# Mutating a minibinder against an abasic site processing protein

The starting design is a helical minibinder of 94 residues that rests its first and third helices against its target, an abasic site processing protein. Every structure and binding effect described here is computed rather than measured.

Target sequence: MYIGLGIRKKLKDLQQRFQAPGLTVTAKAFKPTPQVSGTDLPYWPVITAANPTELQLFRWGLLSPDTRPEQVQSTPLRRLHLPTEEVVKRTFSNQPLEQGQRCLVLADCFYIHRHEGKNRVLYQISLRYNQLFALAGIFQIWEQDTQTIPTFSLLTTPANSLLAFLNNKYQRMPVIIDPEAEPLWNSTLPFSDPAIQSLLHPFDPAQLKAERLTHTEQLSLFD

Starting design: SDEKMDESKEDMEDFLLDLKEKFKAEAEKVLKAKGYTAKLKKLFKAFLASAKADYDQVLAMIADPKTTHDDFLEFIYKSKQSFEAQLAAIKAVN

On binder helix 1, Asp14, Asp18 and Glu21 form salt bridges with target Arg120, while Phe15 lies against target Thr39, Leu77 and Leu80. On helix 3, Leu73 and Tyr77 cover the target helix around Ser74 and Arg78. Each variant is built on and compared with the template, meaning the best design so far.

## D14N

Q: Does D14N leave the binder holding the target better or worse than the template?

A: Far worse, by prediction. Binder Asp14 forms salt bridges with target Arg120 and Lys169 and a hydrogen bond with Tyr170. With Asn14, no reliable pose emerges. Asparagine is nearly the same size but neutral, so the negative charge is probably what this site needs. Asp14 stays.

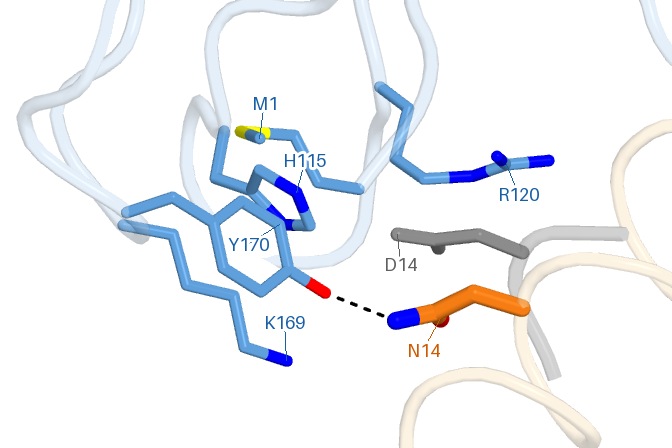
D14N near target Arg120, Lys169 and Tyr170, with the old side chain gray, the new one orange and target residues blue. Dashes in these pictures mark polar contacts in a single prediction; a bond that most other predictions lack is treated as absent in the text.

## H69I

Q: Which direction does binding move with H69I?

A: Nowhere; predicted binding stays about flat. On binder helix 3, His69 only grazes target Arg78. Ile69 packs against that arginine and the pose shifts, but the closer contact brings no evident benefit. The template is unchanged.

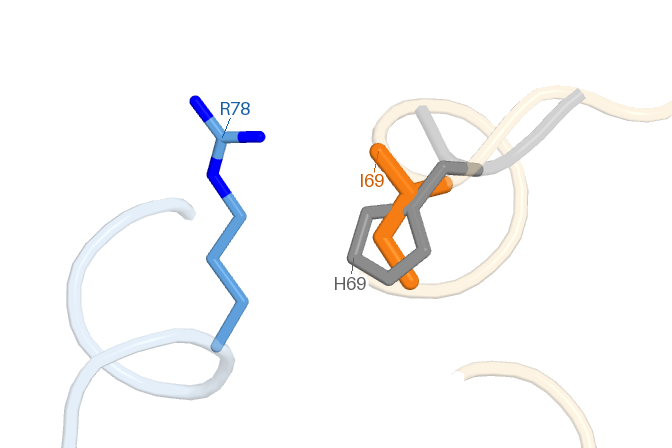
H69I beside target Arg78.

## D11L

Q: Is D11L an upgrade over the template for binding?

A: No, it is a predicted downgrade. Asp11, on binder helix 1, hydrogen-bonds to the backbone of target Met1. A leucine side chain cannot make that bond, which may be why the variant has no dependable placement on the target. Asp11 is retained.

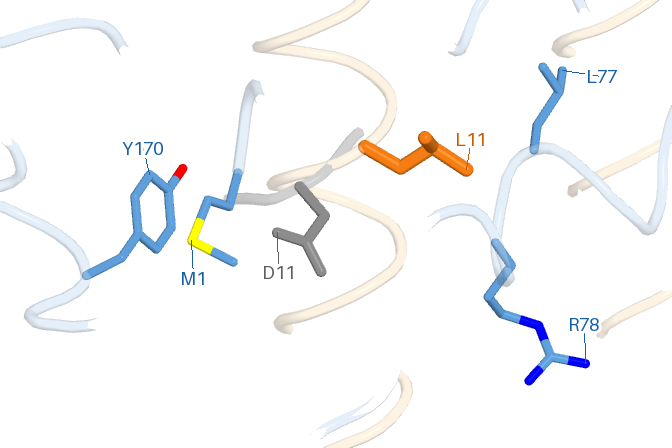
D11L with target Met1, Leu77, Arg78 and Tyr170.

## H69E

Q: Does the H69E variant bind the target more tightly than the template does?

A: No, it is expected to bind about as tightly. Binder Glu69 turns the histidine's glancing contact with target Arg78 into packing and a salt bridge. Since neither isoleucine nor glutamate helps, this position seems to have little influence. His69 stays.

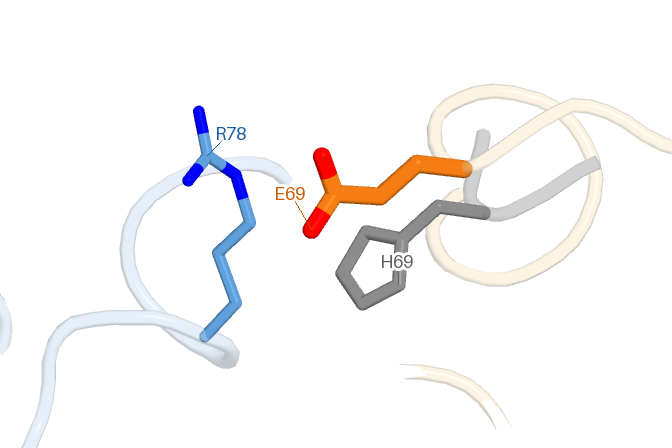
H69E next to target Arg78.

## E21I

Q: Does E21I improve complementarity at the interface?

A: No, modelled binding worsens. Glu21, on binder helix 1, pairs with target Arg120, and the Ile21 variant cannot be placed with confidence. A hydrocarbon side chain offers the arginine no countercharge, which is the likely cost. The mutation is dropped.

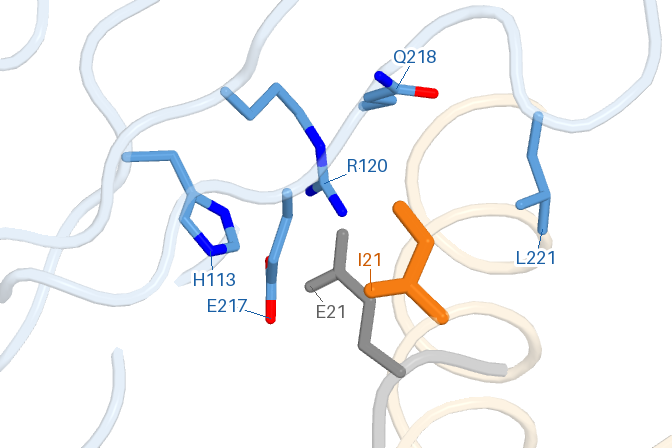
E21I among target His113, Arg120 and Leu221.

## D18E and E21P

Q: What is the net effect on binding when the template receives D18E and E21P?

A: A net loss in predicted binding. Binder Asp18 rests on target Tyr2 and, like Glu21, forms a salt bridge with target Arg120. The variant's pose is uncertain. Glu18 keeps the charge on a longer side chain, whereas Pro21 removes a charge and may distort helix 1. Their effects cannot be separated here, and neither is kept.

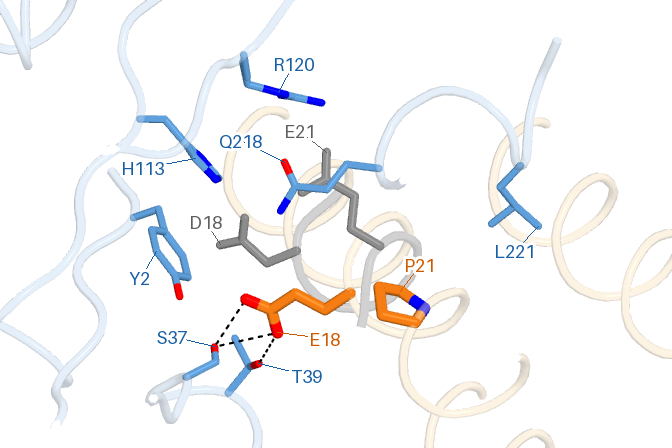
D18E and E21P with target Tyr2, Thr39, His113 and Arg120.

## F15I and L73A

Q: Do F15I and L73A together leave binding better or worse than the template's?

A: Better, by prediction. Binder Phe15 packs against target Thr39, Leu77 and Leu80, while Ile15 just brushes the first two. Binder Leu73 lies on target Leu77 and Arg78, and Ala73 on Ser74 and Arg78. Elsewhere, binder Asp11 gains packing with target Met1, while binder Glu10 and Lys22 lose some.

Smaller side chains may let both helices settle more comfortably around target Leu77, though neither mutation can be credited alone. Both enter the template.

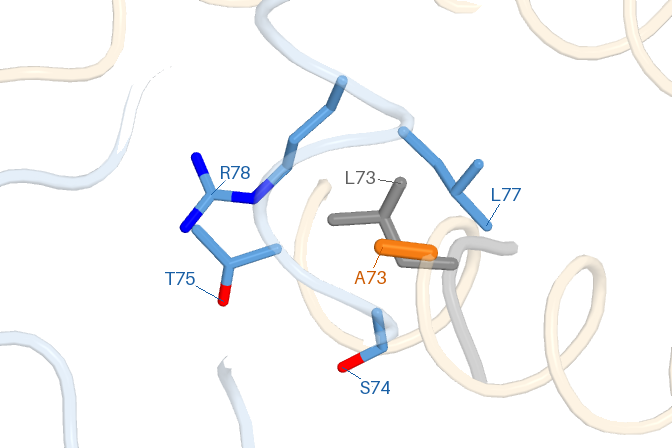
L73A with target Ser74, Thr75, Leu77 and Arg78.

## E7V

Q: Which direction does binding move with E7V?

A: Upward, as computed. Glu7, in the loop before binder helix 1, hydrogen-bonds to target His81 and to the backbone of Leu80 and His81. Val7 gives up those bonds but keeps the packing and backbone-to-backbone hydrogen bond with target Arg78.

The contacts alone do not explain the gain. Possibly valine steadies the loop, or avoids the cost of stripping water from a charged group. Val7 is carried forward.

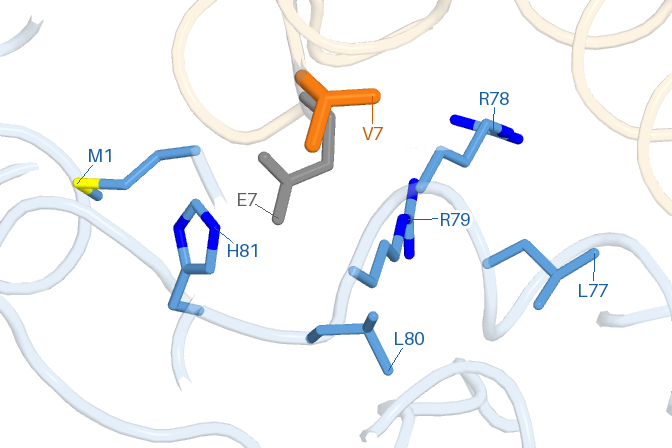
E7V alongside target Arg78, Leu80 and His81.

## K20V

Q: Is K20V an upgrade over the template for binding?

A: Yes, it is a predicted upgrade. Lys20, on binder helix 1, has no lasting contact with the target, whereas Val20 nestles against target Leu221 and Phe222. Binder Glu21 and Lys24 also engage this end of the target chain, although some contacts disappear, including the salt bridge from binder Lys29 to target Asp223. A compact nonpolar side chain probably suits the two hydrophobic partners better than lysine does. Val20 joins the template.

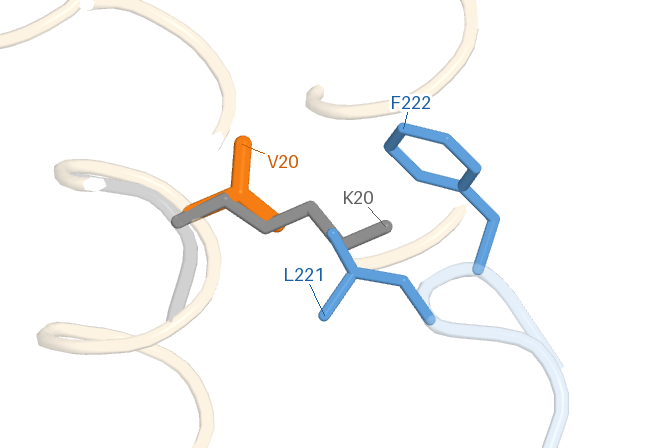
K20V beside target Leu221 and Phe222.

## I15M

Q: Does I15M improve complementarity at the interface?

A: Yes, modelled binding improves. Binder Ile15 hardly reaches target Thr39 and Leu77, while Met15 packs against Leu77. Long, unbranched and flexible, methionine plausibly closes the gap without the bulk of a ring. Farther away, binder Lys4 meets target Glu86, and binder Asp6 pairs with target Arg79. Met15 is kept.

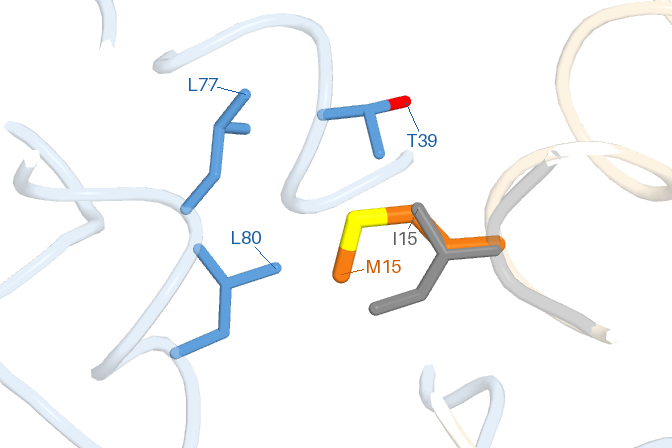
I15M with target Thr39, Leu77 and Leu80.

## M15W

Q: Does the M15W variant bind the target more tightly than the template does?

A: No, it is predicted to bind far less tightly. Binder Met15 rests on target Leu77, and Trp15 reaches Thr39 and Leu80 as well. Touching more residues need not mean fitting better, and the rigid indole is probably too bulky for this space. Met15 remains.

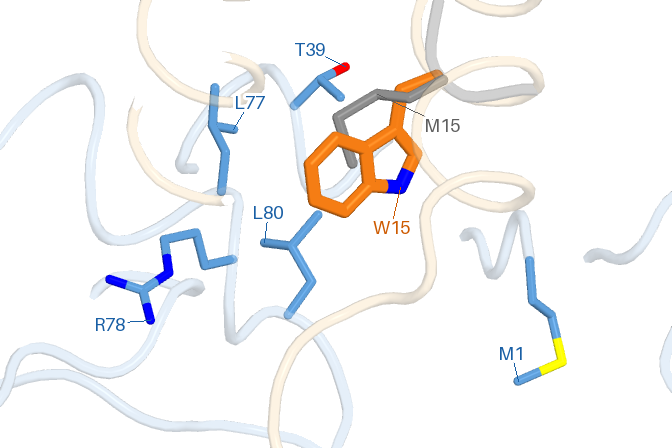
M15W amid target Thr39, Leu77, Arg78 and Leu80.

## D11E

Q: What is the net effect on binding when the template receives D11E?

A: Essentially no net effect is predicted. Binder Glu11 preserves the aspartate's hydrogen bond to the backbone of target Met1 and lies against Met1 and Tyr170. Taken with D11L, this suggests that the site wants a hydrogen-bonding group such as a carboxylate and tolerates either length. The template keeps Asp11.

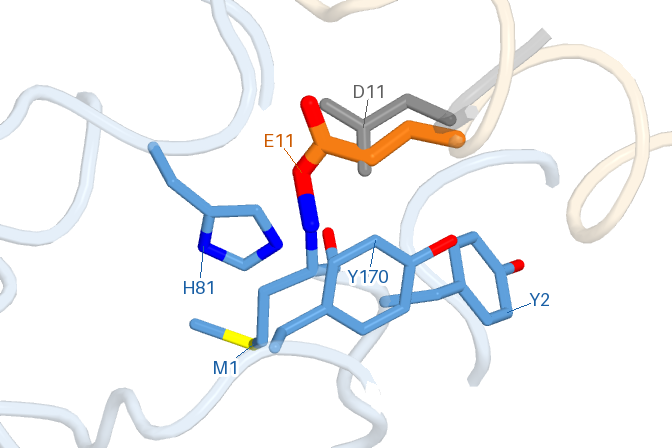
D11E with target Met1, Tyr2, His81 and Tyr170.

## M12Y

Q: Does M12Y leave the binder holding the target better or worse than the template?

A: Better, as computed. Met12, on binder helix 1, makes no consistent contact, and Tyr12 only skims target Leu77 and Arg78. New packing appears nearby, with binder Val7, Glu10 and Asp11 against target His81, Tyr170 and Met1, respectively. The tyrosine's own contacts explain little, so it may act by seating its neighbours. Tyr12 is carried forward.

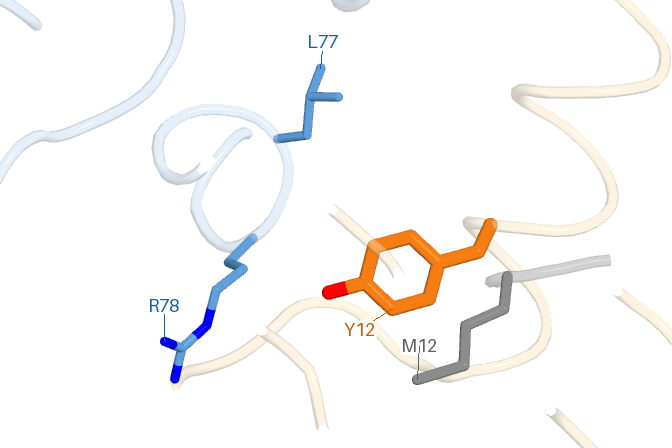
M12Y near target Leu77 and Arg78.

## K4D and I90L

Q: Which direction does binding move with K4D and I90L?

A: Predicted binding stays about level. In the binder's opening loop, Asp4 touches target Glu86 as Lys4 does, but brings two negative charges together. New contacts, such as binder Met5 with target Arg79 and Leu97, may offset that repulsion. Binder position 90, on helix 3, has no persistent target contact with either side chain. Neither mutation is adopted.

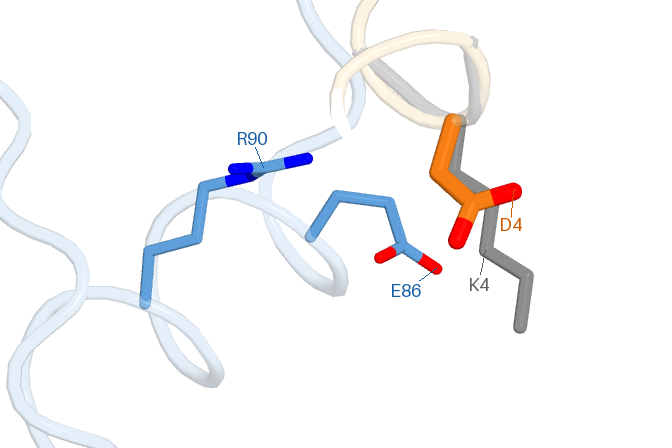
K4D with target Glu86 and Arg90.

## A73H

Q: Is A73H an upgrade over the template for binding?

A: No, it is a large predicted downgrade. Binder Ala73 sits against target Arg78. His73 instead presses along target Ser74 through Leu77 and hydrogen-bonds to the backbone of Gln73, Ser74 and Thr75. Meanwhile, binder Asp11 loses contacts with target Tyr170, and binder Asp70 stops packing against target Arg78. The larger ring may push the binder away from these partners. Ala73 stays.

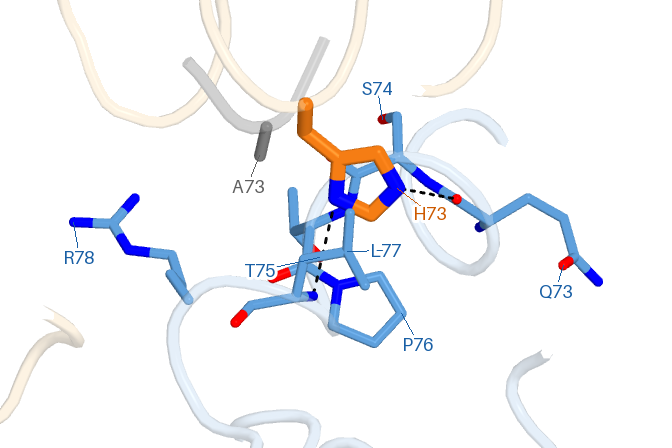
A73H along the target segment from Gln73 to Arg78.

## The resulting design

The best design overall is the M12Y variant, which differs from the start by E7V, M12Y, F15M, K20V and L73A. Its predicted binding is far better than the starting design's, and its interface is modelled with confidence.

Final sequence: SDEKMDVSKEDYEDMLLDLVEKFKAEAEKVLKAKGYTAKLKKLFKAFLASAKADYDQVLAMIADPKTTHDDFAEFIYKSKQSFEAQLAAIKAVN

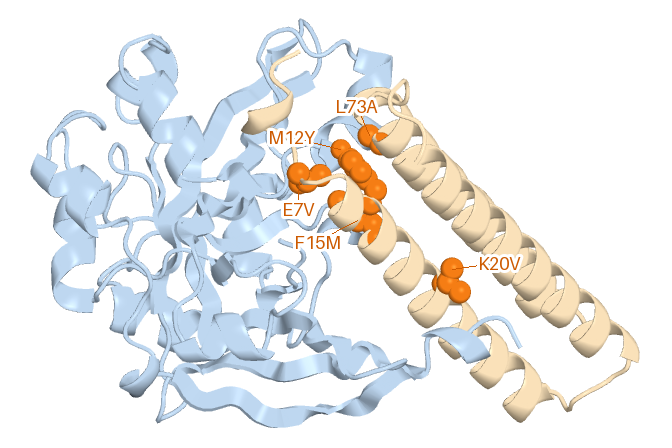
The whole final complex, with the target pale blue, the binder pale orange and the side chains that differ from the start as orange spheres.

## What this target wants from a binder

The predictions favor an acidic face on binder helix 1. Asp14, between target Arg120 and Lys169, is the clearest case, since even its neutral analogue fares far worse. Binder Glu21 also pairs with target Arg120, and either aspartate or glutamate at binder position 11 serves the backbone of target Met1.

Around that face, they favor side chains sized to their space. Binder Met15 meets target Leu77, Val20 meets target Leu221 and Phe222, and Val7 lies along target Arg78, with binder Tyr12 at the edge of the contact. Alanine appears to suit binder position 73, although its advantage over leucine is seen only together with F15I. Binder position 69 is indifferent to the substitutions tried.

The predictions disfavor removing the acids at binder positions 11, 14 and 21, and placing tryptophan at 15 or histidine at 73. Both rings reach more of the target yet sharply lower predicted binding, so fit near target Leu77 seems to matter more than added contact.